Designing a minibinder against Stage V sporulation protein S

The target, Stage V sporulation protein S from a Chloroflexia bacterium: MQEIIREDDLRSGAADEYVDGSALQGQRLLDAPILVAEEPVGVQILKVSARSQPSMLAGAIAGVLRSGDIAQLQAIGAGAVNQAVKAIATARTYLEDDDIDLMCLPAFTQVELEGKQRTAISIRVEQF

The starting binder, 65 residues long: MSEEEDEDIEEMRRAFEEAVEDFREEFRDSLGDPRGRRAFYDFLLSLAAVLGSERAAELVEEMEE

Backbone model:
Amino acid sequence: MQEIIREDDLRSGAADEYVDGSALQGQRLLDAPILVAEEPVGVQILKVSARSQPSMLAGAIAGVLRSGDIAQLQAIGAGAVNQAVKAIATARTYLEDDDIDLMCLPAFTQVELEGKQRTAISIRVEQF
Amino acid sequence: MSEEEDEDIEEMRRAFEEAVEDFREEFRDSLGDPRGRRAFYDFLLSLAAVLGSERAAELVEEMEE
């Protein structure tokens, strides 16, 4: 039976102690899952699909709001709407200890998907 | 207007109604403080209005009691 050993298991002393933060800085940038599109100051676009996990989307919403930004969810299709509602409900519980309340404003919008305009639900989520 | 758009909207409406039904049964008393709960119910009512769902609006109003 062969075990696969990752590079970080090699335990070189300098590699195990990235305390200066430079190597971790690159990893933090790679771990940023949110795509910022058109309104970079104060608004973060979160695209929702039927395969979005409500708990992970809720974490993204909570993170955006904790940063003082607005989350703009875009839900294309029936499954995405379902997941977006569940994620917002879950984000409320994540934010209870922060004393952050959510205000959510839904509307129809048009989005481009594969070169084609689709009607979607946009939900502007901000703290109040 | 188009048949595809109308069908998409109806599917979204049904999915939203299912989410409200599930929410009603699972999260009845776990919505945090009263102010945040009111804002969440207001969101659900707003989305019900956008999607044209009288059923979802009725379900939410029953939860507000």

The site joins a helical face of the target, running from Ala78 to Glu96, to strands bearing Pro106, Phe108 and Ile121. Its middle is hydrophobic, while Lys86, Arg92, Asp101 and Arg118 supply charges around it. The binder covers it with two helices and their connecting loop.

All structures and binding effects here are computed and would need confirming by experiment. Each step mutates the incumbent, meaning the best binder so far.

1. Problem. Ile9 and Phe16, in the binder's first helix, rest on target Phe108 and Val85, respectively. Imagine a version differing only by Ile9Leu+Phe16Pro. How would its affinity compare? Solution. Predicted affinity is far lower, and the starting design stays. No reliable bound arrangement emerges. Proline lacks the backbone hydrogen that a helix needs, making it the likelier culprit, though the mutations are not tested separately.

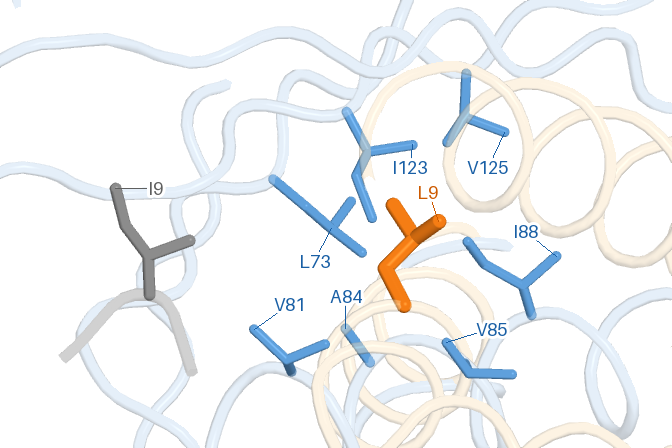
Ile9Leu laid onto the starting pose, with target residues including Val81, Val85 and Ile88; old side chains are gray, new ones orange and target residues blue. Dashes in these pictures mark polar contacts in a single prediction; a bond that most other predictions lack is treated as absent in the text.

2. Problem. Loop residue Ser30 grazes target Thr93, and Ser46 in the second helix lies against target Pro106. Does Ser30Phe+Ser46Arg improve recognition? Solution. No; predicted recognition is essentially unaffected, and neither mutation is kept. Phe30 finds no lasting contact, Arg46 reaches target Leu105 as well as Pro106, and binder Arg35 gains a hydrogen bond to the backbone of target Phe128. Extra contacts need not bring an advantage.

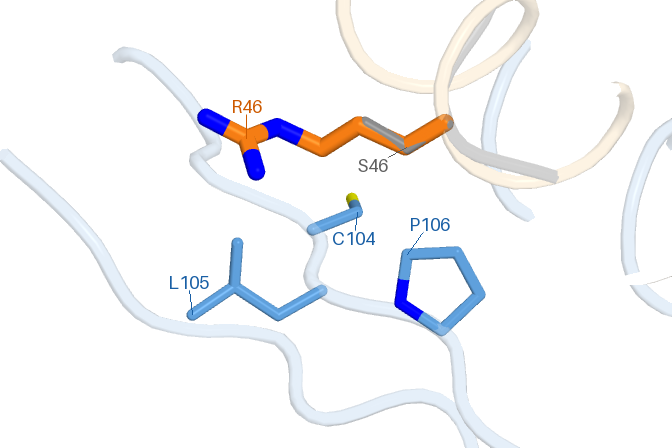
Ser46Arg beside target Cys104, Leu105 and Pro106.

3. Problem. In the second helix, Arg37 brushes target Arg92, while Leu47 sits against target Pro106 and Ile121. Is the Arg37His+Leu47Tyr variant a stronger binder? Solution. No, it is predicted to be far weaker and is discarded. It cannot be placed on the target with confidence. Tyrosine may be too bulky and polar for leucine's hydrophobic niche, although His37 could also contribute.

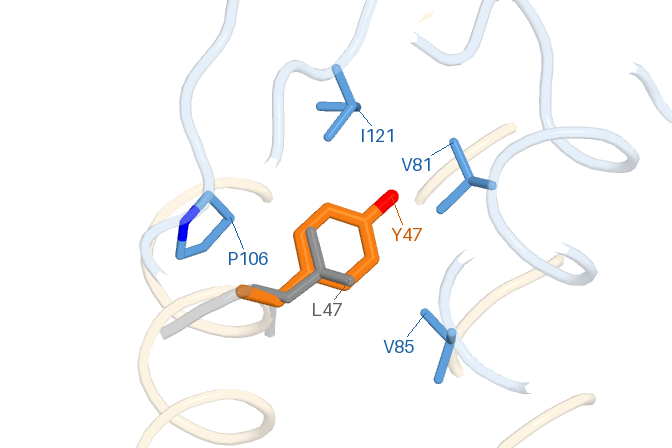
Leu47Tyr with target Val81, Val85, Pro106 and Ile121.

4. Problem. Glu11 in the first helix scarcely reaches target Ala78, and Ser46 rests on target Pro106. How would affinity compare with Glu11Trp+Ser46Gln? Solution. Computed affinity is roughly unchanged, so the incumbent stands. Trp11 remains marginal, and Gln46 keeps the Pro106 contact. A large ring probably offers little where there is so little target surface to cover.

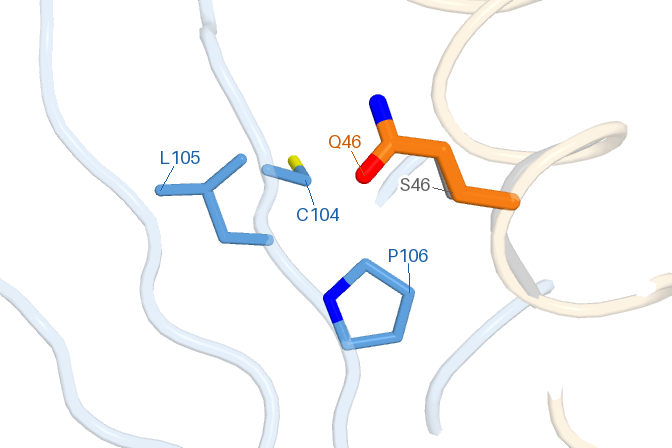
Ser46Gln beside target Cys104, Leu105 and Pro106.

5. Problem. Loop residue Gly32 lightly touches target Arg92 and Glu96, while the binder's terminal Glu65 has no stable partner. Does Gly32Thr+Glu65Gln improve recognition? Solution. Yes, predicted recognition improves, and both mutations enter the incumbent. Thr32 only grazes Glu96, and binder Arg35 stops resting on target Phe128, so the contacts do not explain the gain. A less flexible loop or the removal of a negative charge might help, but neither mutation can be credited alone.

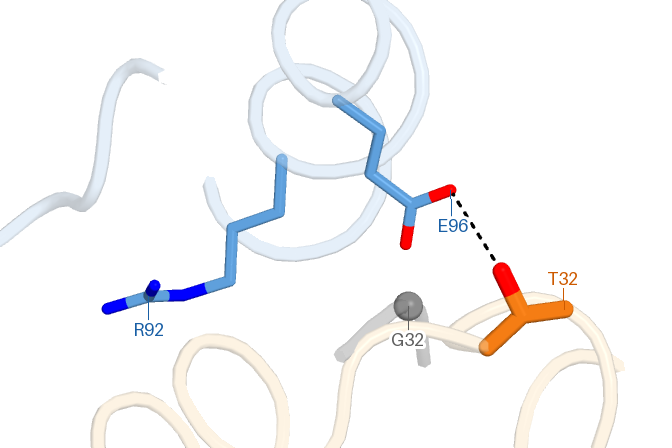
Gly32Thr near target Arg92 and Glu96.

6. Problem. Glu11 skims target Ala78, and loop residue Leu31 leans on target Arg92. Is the Glu11Ala+Leu31Ile variant a stronger binder? Solution. No, it is expected to bind about as well and is not retained. Ala11 still skims Ala78, while Ile31 makes only glancing contact with target Arg92 and Glu96. Neither original side chain seems essential.

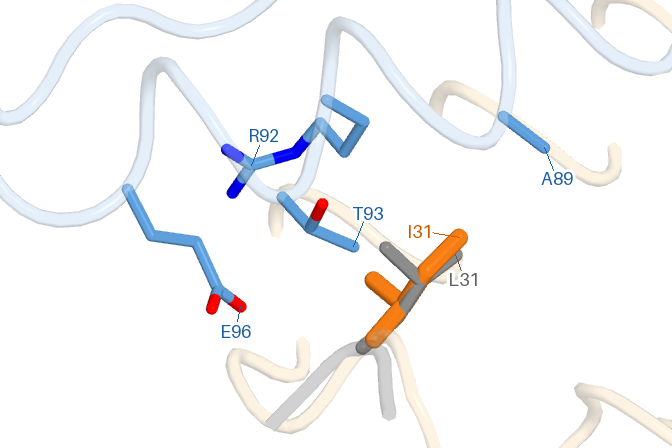
Leu31Ile with target Ala89, Arg92, Thr93 and Glu96.

7. Problem. In the first helix, Met12 nestles against target Gly77, Ala78 and Val81, and Phe16 against target Val85. Imagine the incumbent with Met12His+Phe16Tyr. How would its affinity compare? Solution. Modelled affinity is far lower, and the pair is dropped. His12 instead meets target Ile121 and hydrogen-bonds to the backbone of target Thr119, while Tyr16 covers Val81 and Val85. Along the same helix, binder Glu5, Ala15 and Ala19 lose contacts, though Asp8 gains a bond to the Thr119 backbone. Polar groups on this hydrophobic patch may unsettle the helix's fit, with either mutation potentially responsible.

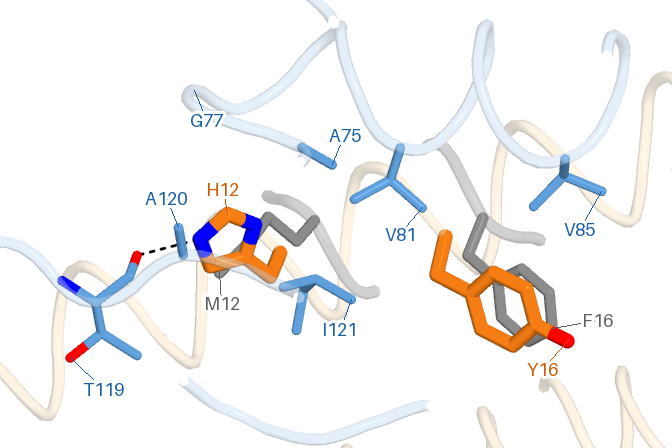
Met12His+Phe16Tyr with target Gly77, Val81, Val85, Thr119 and Ile121.

8. Problem. In the second helix, Arg35 forms a salt bridge with target Asp101, and Leu51 contacts target Phe108 and Ile121. Does Arg35Asn+Leu51Phe improve recognition? Solution. No, predicted recognition worsens, and the incumbent stays. Asn35 hardly reaches Asp101, whereas Phe51 keeps leucine's partners and adds target Val81. Losing the salt bridge plausibly outweighs the added packing, but crowding by the ring is also possible.

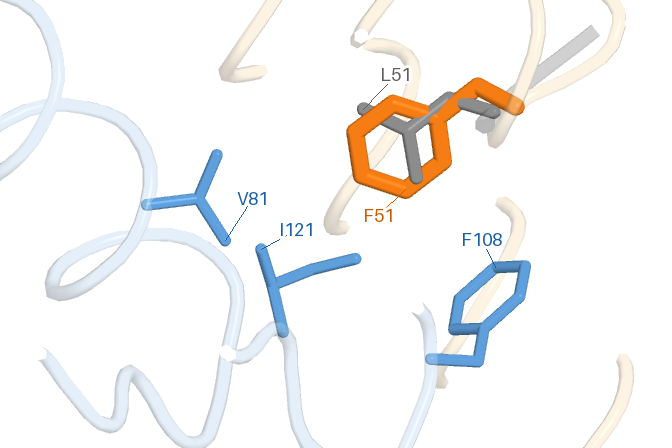
Leu51Phe among target Val81, Phe108 and Ile121.

9. Problem. Ile9 lies on target Phe108, and Ala39 in the second helix on target Phe128. Is the Ile9Leu+Ala39Gln variant a stronger binder? Solution. No, its computed binding is similar, and it is set aside. Both contacts survive, and Gln39 adds hydrogen bonds to target Asp101 and the backbone of target Leu102. Binder Glu5 loses its hold on target Thr119, so gains and losses may cancel. The tolerance of Leu9 here strengthens the case against proline in step 1.

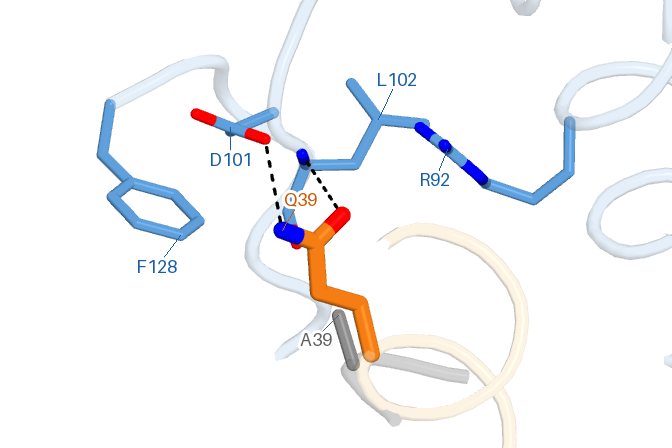
Ala39Gln with target Arg92, Asp101, Leu102 and Phe128.

10. Problem. Phe23 in the first helix rests on target Ala89, and loop residue Asp33 lies near target Asp101, which is also negative. How would affinity compare with Phe23Val+Asp33Ser? Solution. Predicted affinity is higher, making this the new incumbent. Val23 contacts target Lys86 and Ala89, and Ser33 just brushes Asp101. Binder Phe27 settles onto Ala89, while binder Arg35 lies against target Phe128 and hydrogen-bonds to its backbone. Relief of charge repulsion is a plausible cause, as is a closer fit around the smaller valine; this step cannot separate them.

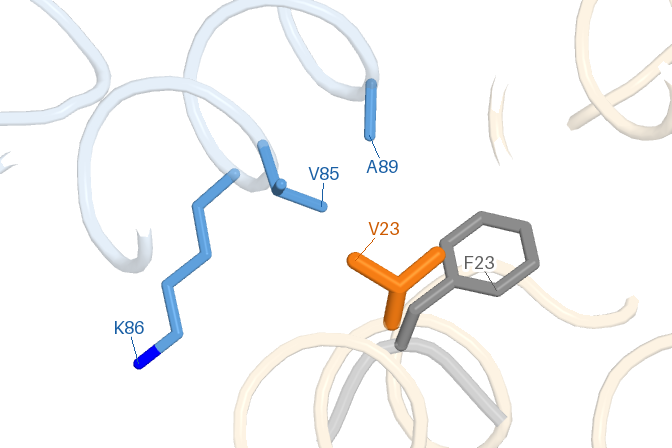
Phe23Val beside target Val85, Lys86 and Ala89.

11. Problem. Phe16 covers target Val85, and Ala39 meets target Phe128. Does Phe16Leu+Ala39Ser improve recognition? Solution. No; modelled recognition is about the same, and the incumbent remains. Leu16 only grazes Val85. Ser39 keeps the Phe128 contact and hydrogen-bonds to target Arg92 and the backbone of target Leu102. Either these bonds offset the thinner packing, or the ring at position 16 is dispensable.

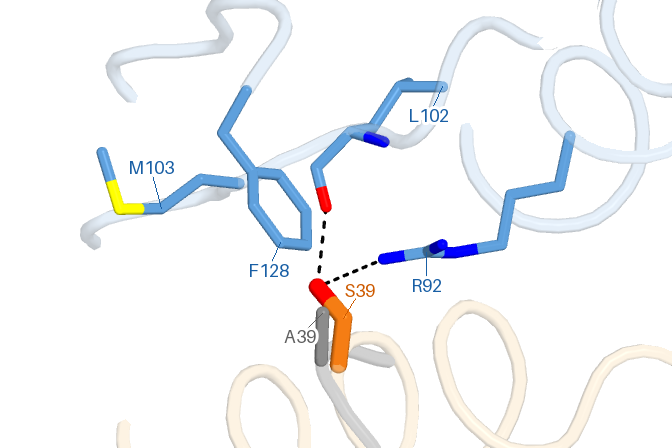
Ala39Ser with target Arg92, Leu102, Met103 and Phe128.

12. Problem. In the first helix, Glu11 skims target Ala78, while Ala15 rests on it and makes a backbone hydrogen bond with target Asn82. Is the Glu11Ala+Ala15Gly variant a stronger binder? Solution. No, it is predicted to bind about as well and is not kept. Ala11 stays peripheral, and Gly15 keeps the bond but loses the packing. Binder Met12 shifts from Ala78 toward target Thr119 and Ile121, perhaps compensating.

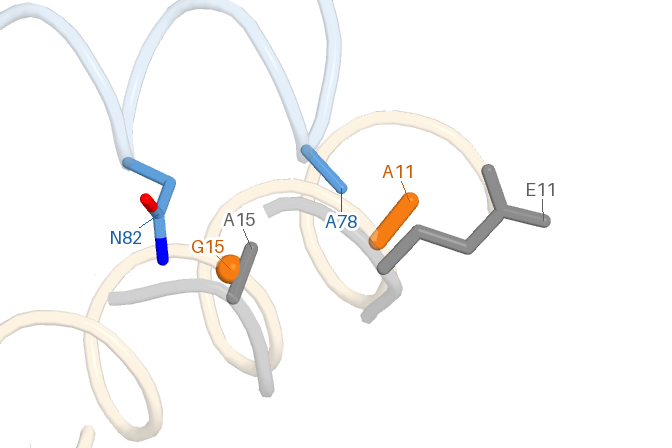
Glu11Ala+Ala15Gly near target Ala78 and Asn82.

13. Problem. In the second helix, Gly36 makes a backbone hydrogen bond with target Arg92, and Ala39 touches target Phe128. Imagine a version differing only by Gly36Ser+Ala39Ser. How would its affinity compare? Solution. Expected affinity is comparable, leaving the incumbent in place. Both contacts persist, and Ser36 and Ser39 add hydrogen bonds to Arg92 and the backbone of target Leu102, respectively. Binder Arg35 loses its bond to the Phe128 backbone. The new bonds may merely replace bonds to water.

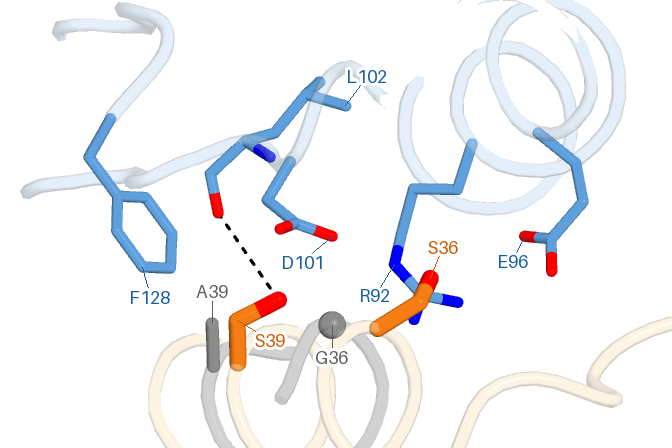
Gly36Ser+Ala39Ser with target Arg92, Leu102 and Phe128.

14. Problem. In the loop, Phe27 rests on target Ala89, and Leu31 now has no persistent target contact. Does Phe27Tyr+Leu31Ile improve recognition? Solution. No; predicted recognition hardly changes, and neither mutation is adopted. Tyr27 keeps Ala89 and hydrogen-bonds to target Thr90, while Ile31 leans on target Arg92. These additions may be too exposed to solvent to matter much.

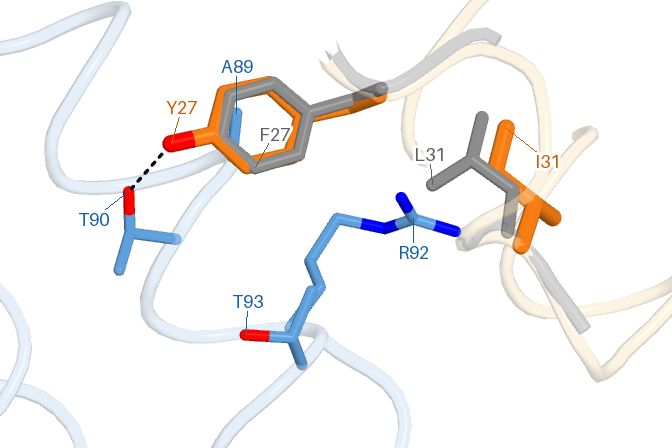
Phe27Tyr+Leu31Ile with target Ala89, Thr90, Arg92 and Thr93.

15. Problem. Early in the first helix, Glu5 lies against target Thr119 and hydrogen-bonds to it, and Asp8 forms a salt bridge with target Arg118. Is the Glu5Gln+Asp8Leu variant a stronger binder? Solution. No, computed binding is about equal, so the incumbent holds. Gln5 preserves the hydrogen bond, Leu8 only brushes target Gly77 and Thr119, and binder Met12 gains contact with target Ile121. The lost salt bridge seems either minor or readily compensated.

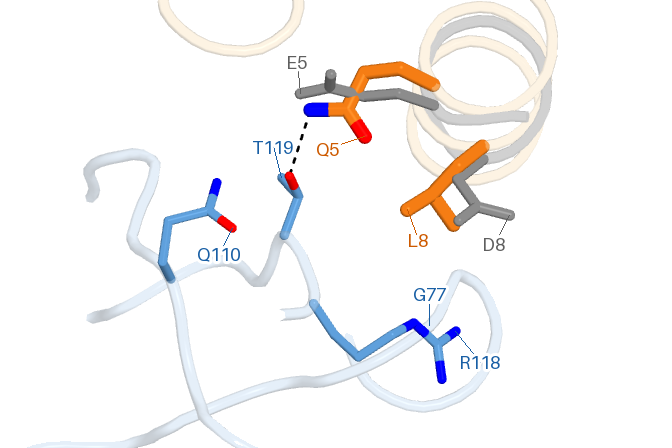
Glu5Gln+Asp8Leu with target Gly77, Gln110, Arg118 and Thr119.

16. Problem. Ala15 contacts target Ala78 and Asn82, and Gly36 has its backbone bond with target Arg92. How would affinity compare with Ala15Gly+Gly36Asn? Solution. Predicted affinity is roughly unchanged, and the pair is not carried forward. Asn36 presses against Arg92 and hydrogen-bonds to its side chain and backbone. Gly15 retains the Asn82 bond, but both it and binder Met12 lose Ala78 as contacts shift along the first helix. Gains on one helix may balance losses on the other.

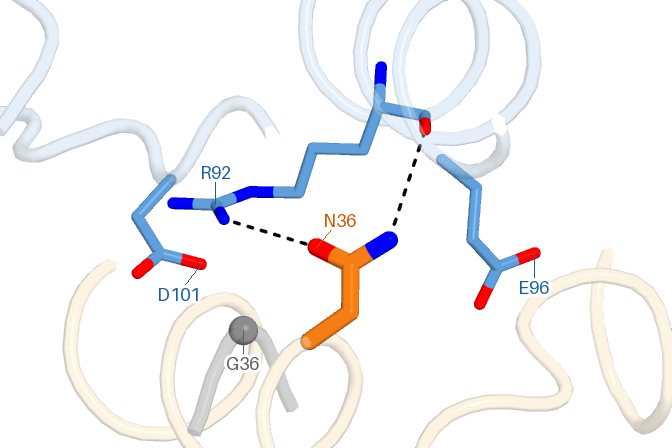
Gly36Asn near target Arg92, Glu96 and Asp101.

The best design overall is the incumbent from step 10, which carries Phe23Val+Gly32Thr+Asp33Ser+Glu65Gln. It is predicted to bind better than the starting design, and its interface is modelled with confidence.

Its sequence: MSEEEDEDIEEMRRAFEEAVEDVREEFRDSLTSPRGRRAFYDFLLSLAAVLGSERAAELVEEMEQ

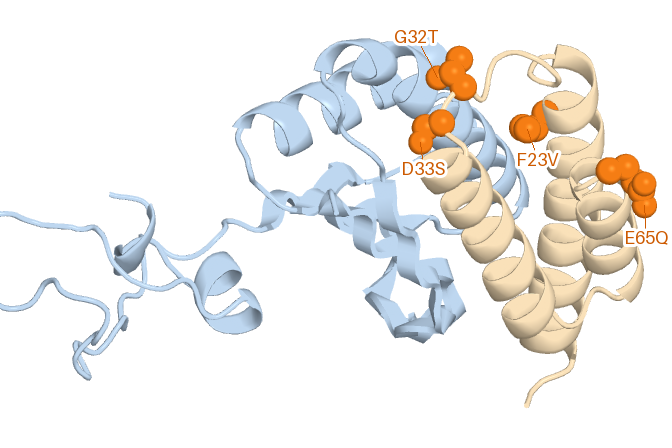
The final complex, with the target pale blue, the binder pale orange and the side chains that differ from the start as orange spheres.

For this target, the predictions favor a hydrophobic face spread over two intact helices. Binder Ile9 meets target Phe108, while Met12, Phe16, Ala19, Val23 and Phe27 follow the target helix from Ala78 to Ala89. Binder Phe40, Phe43, Leu47, Val50 and Leu51 cover target Ile88 and the neighboring strands, although positions 19, 40, 43 and 50 are never varied. Leucine appears acceptable at 9 and 16. The largest predicted losses come from pairs that put proline, histidine or tyrosine into this face, at 12, 16 or 47, so those choices are best avoided.

Near target Glu96 and Asp101, the predictions favor Thr32, a neutral Ser33 and a positive Arg35, with the smaller Val23 and Gln65 elsewhere and leucine retained at 51. Each of these preferences rests on paired mutations. Binder positions 11, 15, 31, 36, 39 and 46 tolerate the alternatives tried, but extra bulk or hydrogen bonds there bring no clear predicted gain.